Interviewer: The target is a 2,4'-dihydroxyacetophenone dioxygenase family protein from Actinopolymorpha: MTERQRQPANSADSADIVFGKVTESEGVLQEIAIAAMPDDDRIWVEQEKDVWFRPLMFNTVVGQWCNLLRVTRSGVVSRHRHPAAVYGYVIKGKWHYYEHPWVAEAGHFVYEPPGEIHTLTVPEDCSEMVTFFNITGAMIYLDADGRQIGYEDVWTKIELCRAHYAKVGLGADFVEQFIR

The starting antibody Fv, numbered sequentially along each chain, is: VH: EVQLVESGPALVKPTQTLTLTCSFSGFSLSASRTSISWIRQPPGKALEWLALIDLNEDSNYITYSSSLKTRLTISKDTSKSQVVLTMTNMDPVDTATYYCARGRFIEEVYAWAFDLWGRGTLVTVSS VL: QPVLTQPPSASGTPGQRVTISCSGSSSNIGFDSVSWYQQVPGTAPKLLIYGNNQRPSGVPDRFSGSKSATSASLAISGLQSEDEADYYCAARDISSNIPGVFGGGTKLTVL

Predicted structure:
């Protein structure tokens, strides 16, 4: 009764024994499939003047999040360090890092290795950029001298969303749909 | 020894295409945060930046001076340790000494500089 | 493309101190570190100062640099006849993403 045994396929009395079929794993989390560019501008959460993020997924088990970043001004946005890798895909406009010679433009994929410091800048001929970022761990914000002046992780981003969505009338729990 | 050497014709006729080669030695193409720029200097005049190519062999990034963009092409051949610049439709006003220069991010001071220059090659454009 | 502003000429006698100014904007000198290049007549430019005030190996300590706001300065103390050259400042312009915006150059004459 409690025994479970596989038998060779050539056994005549066991001809109906088949290998198990692949089934879904227990505890599979609910998928997310959403339009990244929102129709409702209230979904954009302000980080600072002319800089917003749009949450897509907050993975609290891994400490990882995905968002769009939208910048509607030129100039330096931030200097920051990523303790873990960052993956980006540019949807609109362009931007560059002071520390590198290249420019990221719409359609570009960017891999940012762990531990580097980046000074994100939108060039003066660009009025708006939108980039998808997948970020693990943290963002450590720095001043020009390399001193830490700010910190973000998946938890601080969730709390920013709660405060913003309460303020704009979507309700603080609106962020729950993005949390896994 | 780390060096850059420019090569190409000393004379070009108007409307012809100029091809210049920058040969480099003594440093790796896999070095991150390193670029080659072409910079020219008309006789008795100031330096003018023309074009940049990223030396990281996993990068295809190129950029040009906006005023000359339609006339310039820059490329690299990592197997030969060379960077090549072409400039179409040459005119006597393009008479200049042409330099290649290495741009490097110097981590100790968190800054870029052109830390290595070739000797330059004079290109005269006349009939 | 943007340019940095330098005086077209400067002069001094041996042993004097001479300064050469370089003026830019918030998107170049105001953001980036300034580098200086010496060009002896008939030769290629050579890096003289990087990171605003650092000298490469082989550059005498009578050359010094400084930066304040959107301006930079190169100082040459104990002026010598071999210092007669053209001097260029440069910085990256982060707004237009030009990797080397040069000054117009300063011709230094040693009298």
């Amino acid at each position: 009764m409690t025994e479970r045994q596989r038998q060779p396929a050539n056994s005549a009395d066991s001809a109906d024994i088949v290998f198990g079929k692949v089934t879904e794993s227990e505890g599979v989390l609910q998928e997310i499939a959403i339009a990244a560019m929102p129709d409702d501008d209230r979904i954009w959460v302000e980080q600072e003047k002319d800089v917003w993020f749009r949450p897509l997924m907050f993975n609290t088990v891994v400490g990882q999040w995905c968002n769009l970043l939208r910048v509607t001004r030129s100039g330096v946005v931030s200097r920051h360090r990523h303790p873990a890798a960052v993956y980006g895909y540019v949807i609109k406009g362009k931007w560059h890092y002071y520390e590198h010679p290249w420019v990221a433009e719409a359609g570009h994929f960017v891999y940012e290795p762990p531990g580097e410091i980046h000074t994100l800048t939108v060039p003066e001929d660009c009025s708006e950029m939108v980039t998808f970022f997948n970020i693990t761990g943290a963002m450590i914000y720095l001043d020009a001298d390399g001193r830490q002046i700010g910190y973000e992780d998946v938890w601080t981003k969730i709390e920013l969303c709660r405060a913003h969505y309460a303020k704009v009338g979507l309700g603080a729990d609106f962020v729950e749909q993005f949390i896994r | 020894e780390v060096q850059l050497v420019e090569s190409g014709p000393a004379l070009v006729k108007p409307t012809q295409t100029l091809t210049l080669t920058c040969s480099f030695s003594g440093f790796s193409l896999s070095a991150s945060r390193t670029s080659i720029s072409w910079i020219r200097q008309p006789p008795g005049k100031a330096l003018e930046w023309l074009a940049l190519i990223d030396l990281n062999e996993d990068s295809n990034y190129i950029t040009y001076s906006s005023s000359l963009k339609t006339r310039l092409t820059i490329s690299k051949d990592t197997s030969k340790s060379q960077v090549v610049l072409t400039m179409t439709n040459m005119d006597p006003v393009d008479t200049a000494t042409y330099y290649c220069a290495r741009g490097r991010f110097i981590e100790e001071v968190y800054a870029w500089a052109f830390d290595l220059w070739g000797r330059g090659t004079l290109v005269t454009v006349s009939s | 493309q943007p340019v940095l502003t330098q005086p077209p000429s400067a002069s001094g006698t041996p042993g004097q101190r001479v300064t050469i100014s370089c003026s830019g904007s918030s998107s170049n000198i105001g953001f980036d570190s300034v580098s200086w290049y010496q060009q002896v007549p008939g030769t290629a430019p050579k890096l003289l100062i990087y990171g605003n005030n650092q000298r490469p190996s082989g550059v005498p300590d009578r050359f010094s640099g400084s930066k304040s706001a959107t301006s930079a300065s190169l100082a040459i103390s104990g002026l010598q006849s071999e210092d007669e050259a053209d001097y260029y400042c440069a910085a990256r312009d982060i707004s237009s993403n030009i990797p080397g915006v040069f000054g117009g150059g300063t011709k230094l004459t040693v009298l």

Designer: All structures and binding effects here are model predictions, so experiments might show something different.

Interviewer: Heavy Phe105, in CDR-H3, rests against target Tyr98 and Glu99. If I drop heavy F105Y from the panel, would I miss a better binder?

Designer: No, predicted binding declines. The mutant has no reliable pose, so I can only suggest that the added hydroxyl fits poorly here.

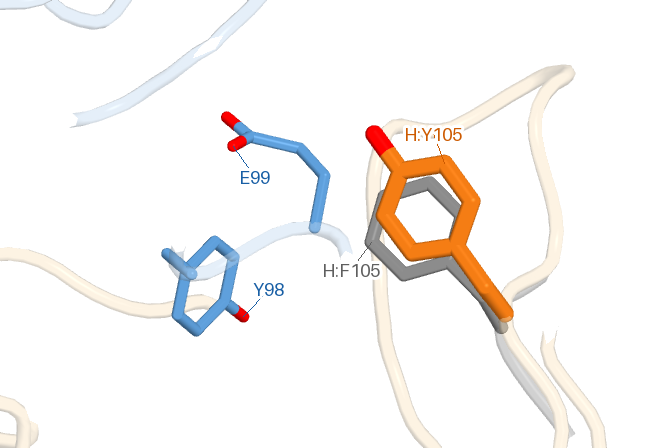
Heavy F105Y beside target Tyr98 and Glu99, with the old side chain gray, the new one orange and target residues blue. Each close-up shows one of several predicted models, with close polar atoms joined by dashes; the text goes by what most predictions agree on, which may be fewer bonds.

Interviewer: Light Ile94, in CDR-L3, touches target His96 and Tyr98, and its backbone hydrogen-bonds to that histidine. Would light I94V bind better or worse than the parent sequence?

Designer: Worse, by prediction. Its placement is uncertain, but valine is a carbon shorter and may fill the space less well.

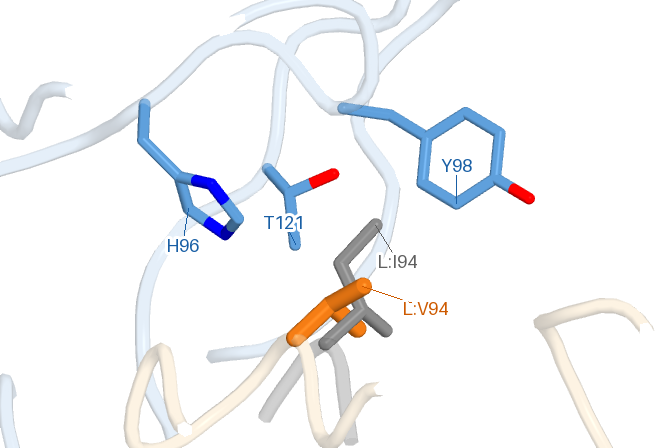
Light I94V with target His96, Tyr98 and Thr121.

Interviewer: Heavy Ser32, in CDR-H1, has no lasting target contact, while light Phe31, in CDR-L1, lies against target Val76, Tyr98 and Thr119. Is heavy S32R + light F31Y a stronger binder?

Designer: Yes, it is predicted to be far stronger and becomes the parent sequence. Heavy Arg32 forms a salt bridge with target Glu116. Light Tyr31 hydrogen-bonds to target His96 and packs against His96, Tyr98 and Thr121. Either new polar link could help, and this mutant cannot separate them.

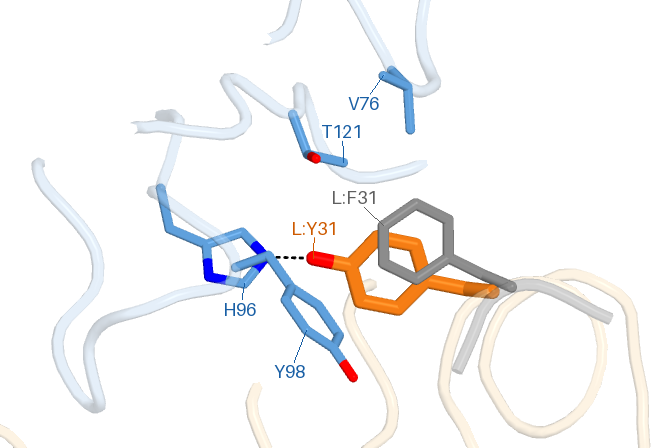
Light F31Y with target Val76, His96, Tyr98 and Thr121, the old binder overlaid on the new pose.

Interviewer: Heavy Arg33 salt-bridges to target Glu116, touches Glu99 and His100, and hydrogen-bonds to the Glu99 backbone. Is it true that heavy R33G would leave binding unaffected?

Designer: No, computed binding drops sharply. No dependable pose emerges, but glycine removes the long, positive side chain that probably suits this acidic patch.

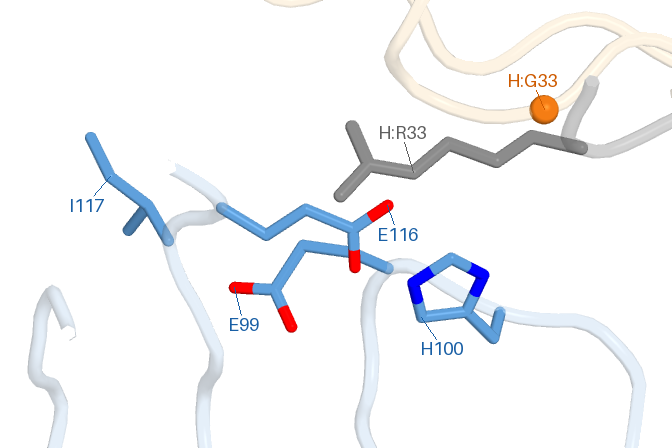
Heavy R33G with target Glu99, His100, Glu116 and Ile117.

Interviewer: Light Asn97, in CDR-L3, contacts target Val103. Can you tell me how binding shifts, if at all, with light N97S?

Designer: It shifts upward in the model, so the substitution carries forward. The serine makes no consistent contact, but light Ile94 gains a backbone-to-backbone hydrogen bond with target Glu124. Perhaps the smaller residue lets the loop settle differently.

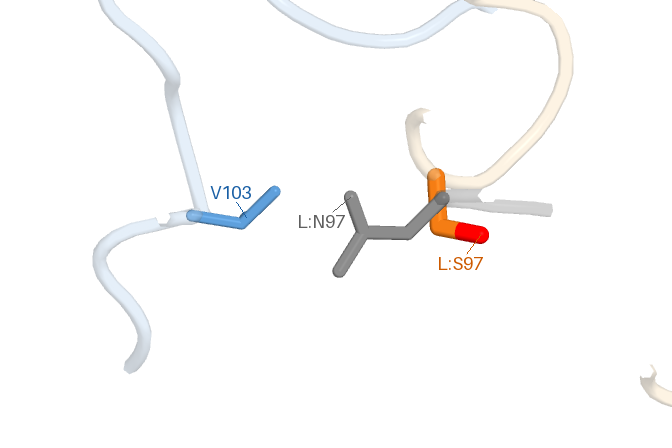
Light N97S with target Val103.

Interviewer: In CDR-H2, heavy Leu52 grazes target Pro101 and heavy Asp54 packs against it. Would skipping heavy L52Y + D54P mean missing a better binder?

Designer: No, expected binding falls steeply, and the pose is unresolved. Tyrosine might crowd the site, or proline might distort the loop.

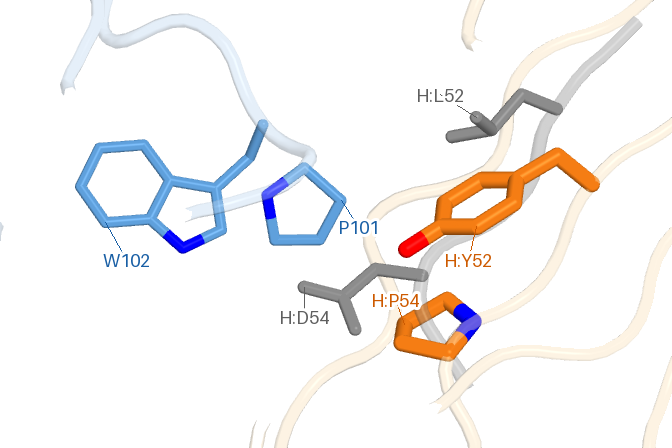
Heavy L52Y + D54P with target Pro101 and Trp102.

Interviewer: Heavy Tyr110, in CDR-H3, touches target Arg79, Tyr98 and Glu99, hydrogen-bonding to the latter two. Light Ile94 contacts target His96 and Glu124. Would heavy Y110F + light I94L bind better or worse than the parent sequence?

Designer: Far worse, as modelled. Heavy Phe110 keeps the packing and its backbone bond to target Tyr98 but lacks the hydroxyl for Glu99. Light Leu94 lies against target Thr121, Pro123 and Glu124 without the backbone bond. Either lost bond could matter.

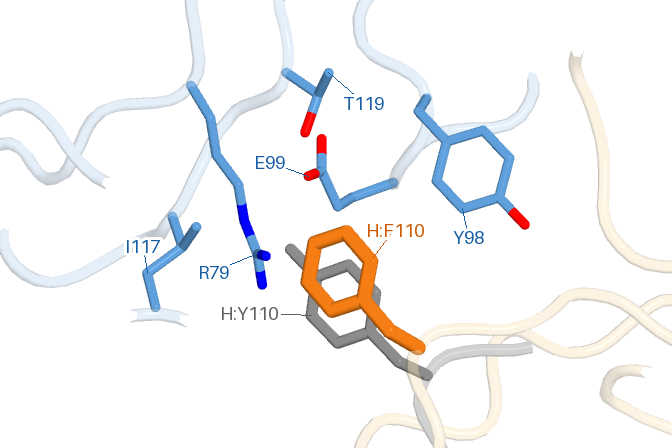
Heavy Y110F with target Arg79, Tyr98, Glu99, Ile117 and Thr119.

Interviewer: Heavy Asp54 sits against target Pro101, and heavy Tyr110 bonds to target Tyr98 and Glu99. Is heavy D54L + Y110F a stronger binder?

Designer: No, it is predicted to be much weaker, with no trustworthy pose. Both mutants lacking that hydroxyl fare badly, which suggests it matters, though each carries another substitution.

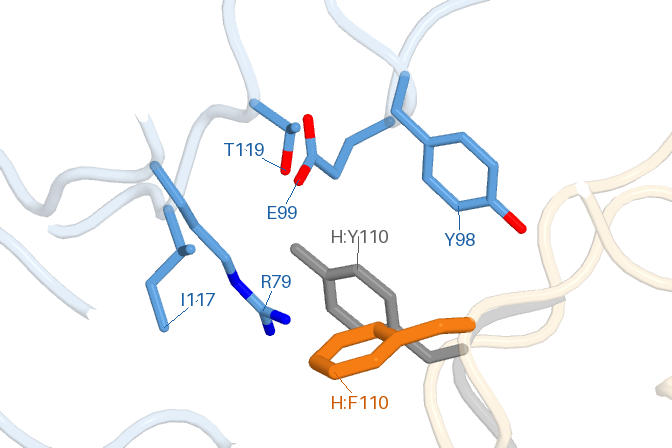
Heavy Y110F overlaid on the earlier pose, with target Arg79, Tyr98, Glu99, Ile117 and Thr119.

Interviewer: In CDR-L1, light Ser27 brushes target Glu124, while light Tyr31 bonds to target His96 and touches Tyr98 and Thr121. Would light S27R + Y31F leave binding unaffected?

Designer: No, modelled binding drops greatly. Light Arg27 gains a salt bridge with target Glu124, but light Phe31 cannot bond to target His96. Heavy Tyr110 and light Ile94 also lose their backbone bonds. The new charge pair apparently cannot compensate.

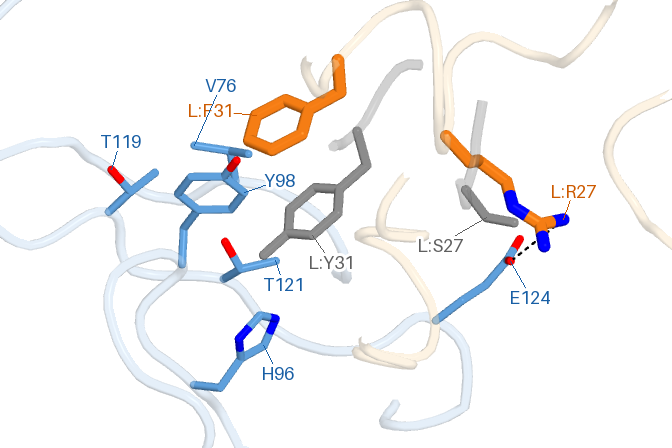
Light S27R + Y31F with target Val76, His96, Tyr98, Thr119, Thr121 and Glu124.

Interviewer: Starting from those same tyrosine contacts, how does binding shift, if at all, with light Y31F alone?

Designer: Far downward, by prediction. The ring now touches target Val76 and Tyr98, the His96 bond disappears, and light Ile94 loses its bond to target Glu124. This isolates the hydroxyl, which probably anchors the ring and helps position the neighboring loop.

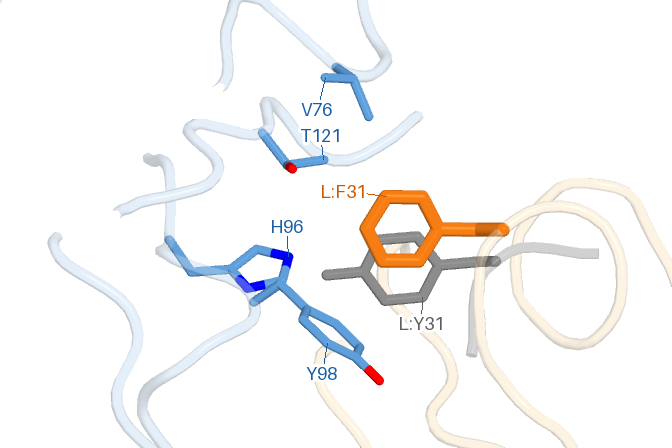
Light Y31F with target Val76, His96, Tyr98 and Thr121.

Interviewer: Heavy Phe105 still rests on target Tyr98 and Glu99. If I leave out heavy F105I, do I miss a better binder?

Designer: No, computed binding declines. Isoleucine touches target Glu99 and His100 but not Tyr98, and heavy Asp54 and Tyr61 lose their packing against target Pro101. Given the tyrosine result too, the site seems to prefer a flat, wholly nonpolar ring.

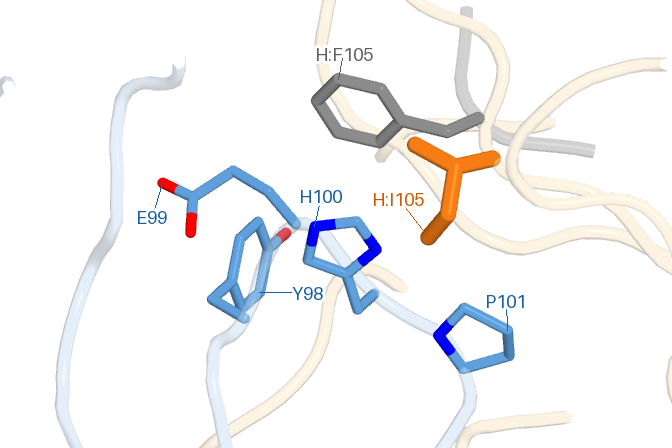
Heavy F105I with target Tyr98, Glu99, His100 and Pro101.

Interviewer: Light Ser27 only just reaches target Glu124. Would light S27N bind better or worse than the parent sequence?

Designer: Worse, the model says. Asparagine makes similarly faint contact, while light Ile94 loses its backbone bond to target Glu124. The larger side chain may disturb that pairing.

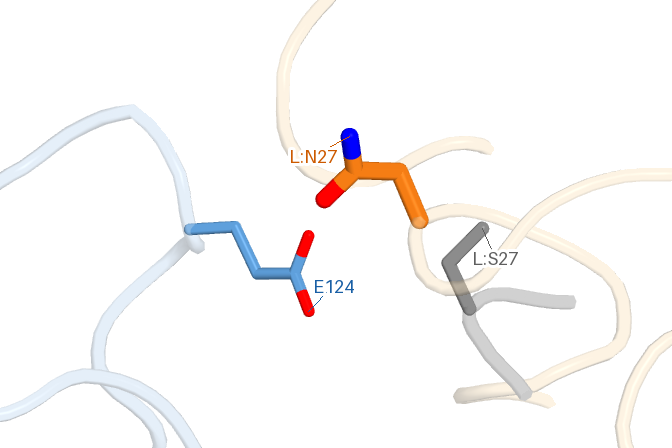
Light S27N with target Glu124.

Interviewer: Light Gly100, in CDR-L3, has no persistent contact with the target. Is light G100R a stronger binder?

Designer: Yes, it is predicted to be stronger and becomes the parent sequence. The arginine makes no steady contact either. Light Ser27 and Tyr31 gain hydrogen bonds to target Glu124 and Thr121 respectively, while light Arg92 lets go of target Tyr98. The effect looks indirect, and the contacts don't settle its cause.

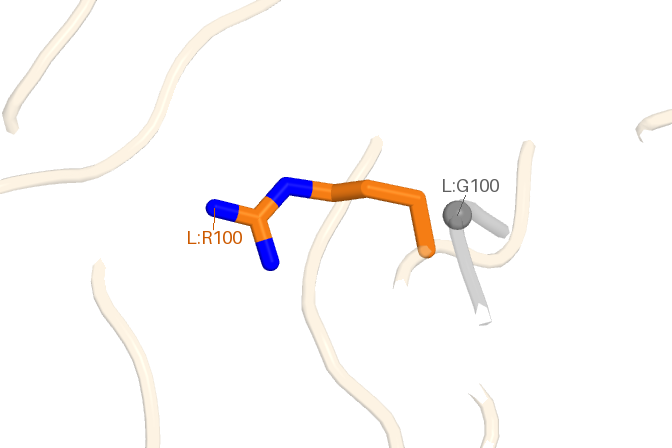
Light G100R, with no target residue near enough to draw.

Interviewer: Heavy Tyr61, in CDR-H2, covers target Pro101, Trp102 and Val103, and light Asp32, in CDR-L1, hydrogen-bonds to target Tyr98. Is it true that heavy Y61F + light D32M would leave binding unaffected?

Designer: No, expected binding drops. Heavy Phe61 keeps target Trp102 but otherwise moves to Ala104, His108 and Val110. Light Met32 touches target Tyr98 without the hydrogen bond. Either loss of polarity could be responsible.

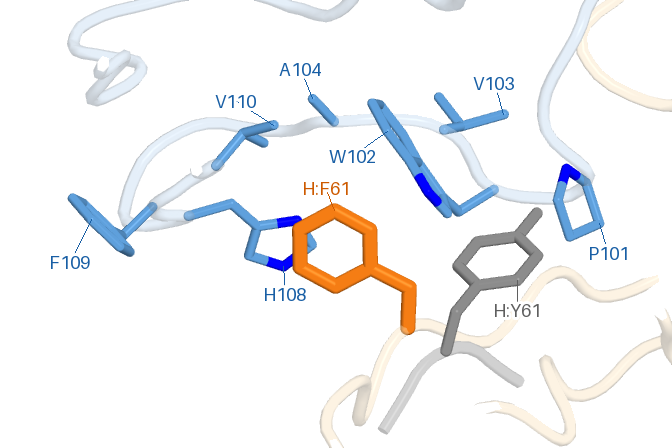
Heavy Y61F with target Pro101 through Ala104 and His108 through Val110.

Interviewer: Returning to heavy Phe105, against target Tyr98 and Glu99, how does binding shift, if at all, with heavy F105G?

Designer: Sharply downward in the prediction, with no clear binding geometry. Removing the ring probably leaves a gap and loosens the loop.

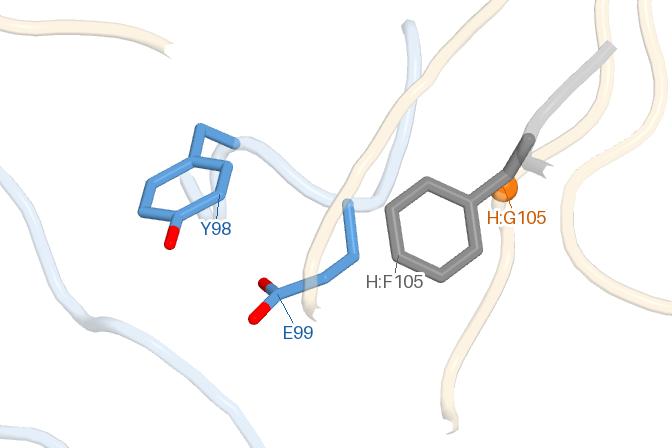
Heavy F105G with target Tyr98 and Glu99.

Interviewer: Heavy Tyr110 hydrogen-bonds to target Tyr98 and Glu99, and light Tyr31 to target His96 and Thr121. Would dropping heavy Y110L + light Y31E mean missing a better binder?

Designer: No, predicted binding is far weaker, and the mutant cannot be placed reliably. Both rings beside target Tyr98 disappear, and glutamate brings negative charge toward an already acidic surface. Either substitution might explain it.

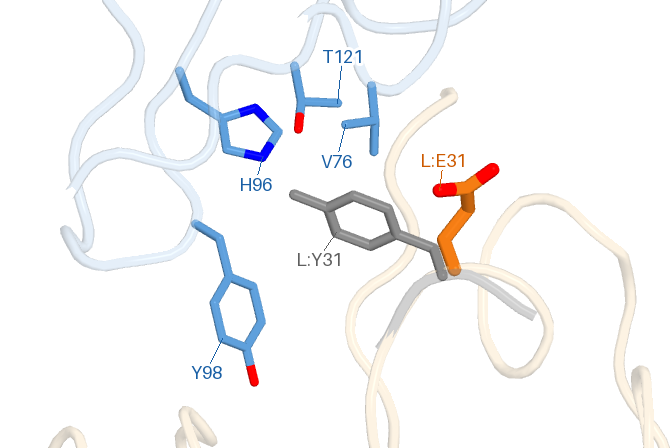
Light Y31E overlaid on the earlier pose, with target Val76, His96, Tyr98 and Thr121.

Interviewer: Light Ser95, in CDR-L3, pairs backbone to backbone with target Asp125. Would light S95T bind better or worse than the parent sequence?

Designer: Neither; modelled binding is about the same, so serine stays. Some contacts rearrange elsewhere, but threonine keeps that bond, presumably because it depends little on the side chain.

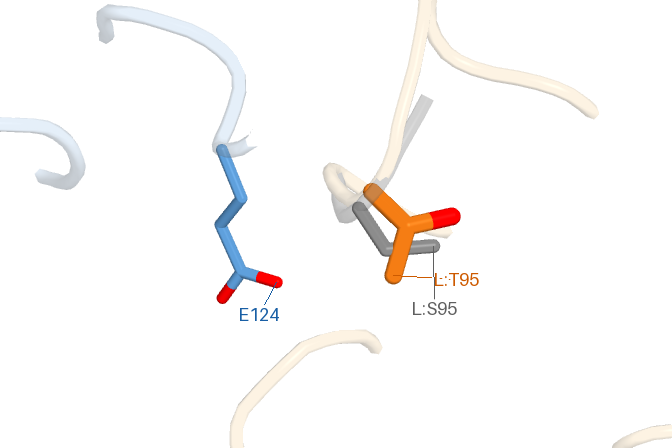
Light S95T with target Glu124.

Interviewer: Which design comes out best overall?

Designer: The one combining heavy S32R with light F31Y + N97S + G100R. It is predicted to bind far better than the start, with moderate confidence in its interface: VH: EVQLVESGPALVKPTQTLTLTCSFSGFSLSARRTSISWIRQPPGKALEWLALIDLNEDSNYITYSSSLKTRLTISKDTSKSQVVLTMTNMDPVDTATYYCARGRFIEEVYAWAFDLWGRGTLVTVSS VL: QPVLTQPPSASGTPGQRVTISCSGSSSNIGYDSVSWYQQVPGTAPKLLIYGNNQRPSGVPDRFSGSKSATSASLAISGLQSEDEADYYCAARDISSSIPRVFGGGTKLTVL

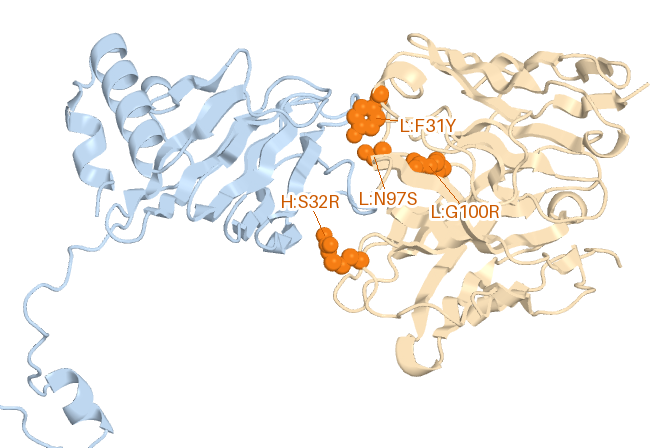
The final complex, with the target pale blue, the binder pale orange and side chains that differ from the start as orange spheres.

Interviewer: What does this target want from a binder?

Designer: The predictions favor aromatic rings around target Tyr98 and Glu99, edged with polar partners. That means phenylalanine at heavy 105, tyrosine at light 31 to reach target His96 and Thr121, and probably tyrosine at heavy 110. Facing target Glu116, they favor arginine at heavy 33 and possibly heavy 32.

Heavy Asp54, Tyr61 and Trp112 cover target Pro101, and light Asp32 bonds to target Tyr98, though none is tested alone. Near target Glu124, the predictions prefer light Ser27 and Ile94, with light Ser97 and Arg100 apparently helping indirectly, while light 95 accepts serine or threonine. They disfavor shrinking the central rings, adding a hydroxyl at heavy 105, or removing hydroxyls that already have partners, even when a new salt bridge forms nearby.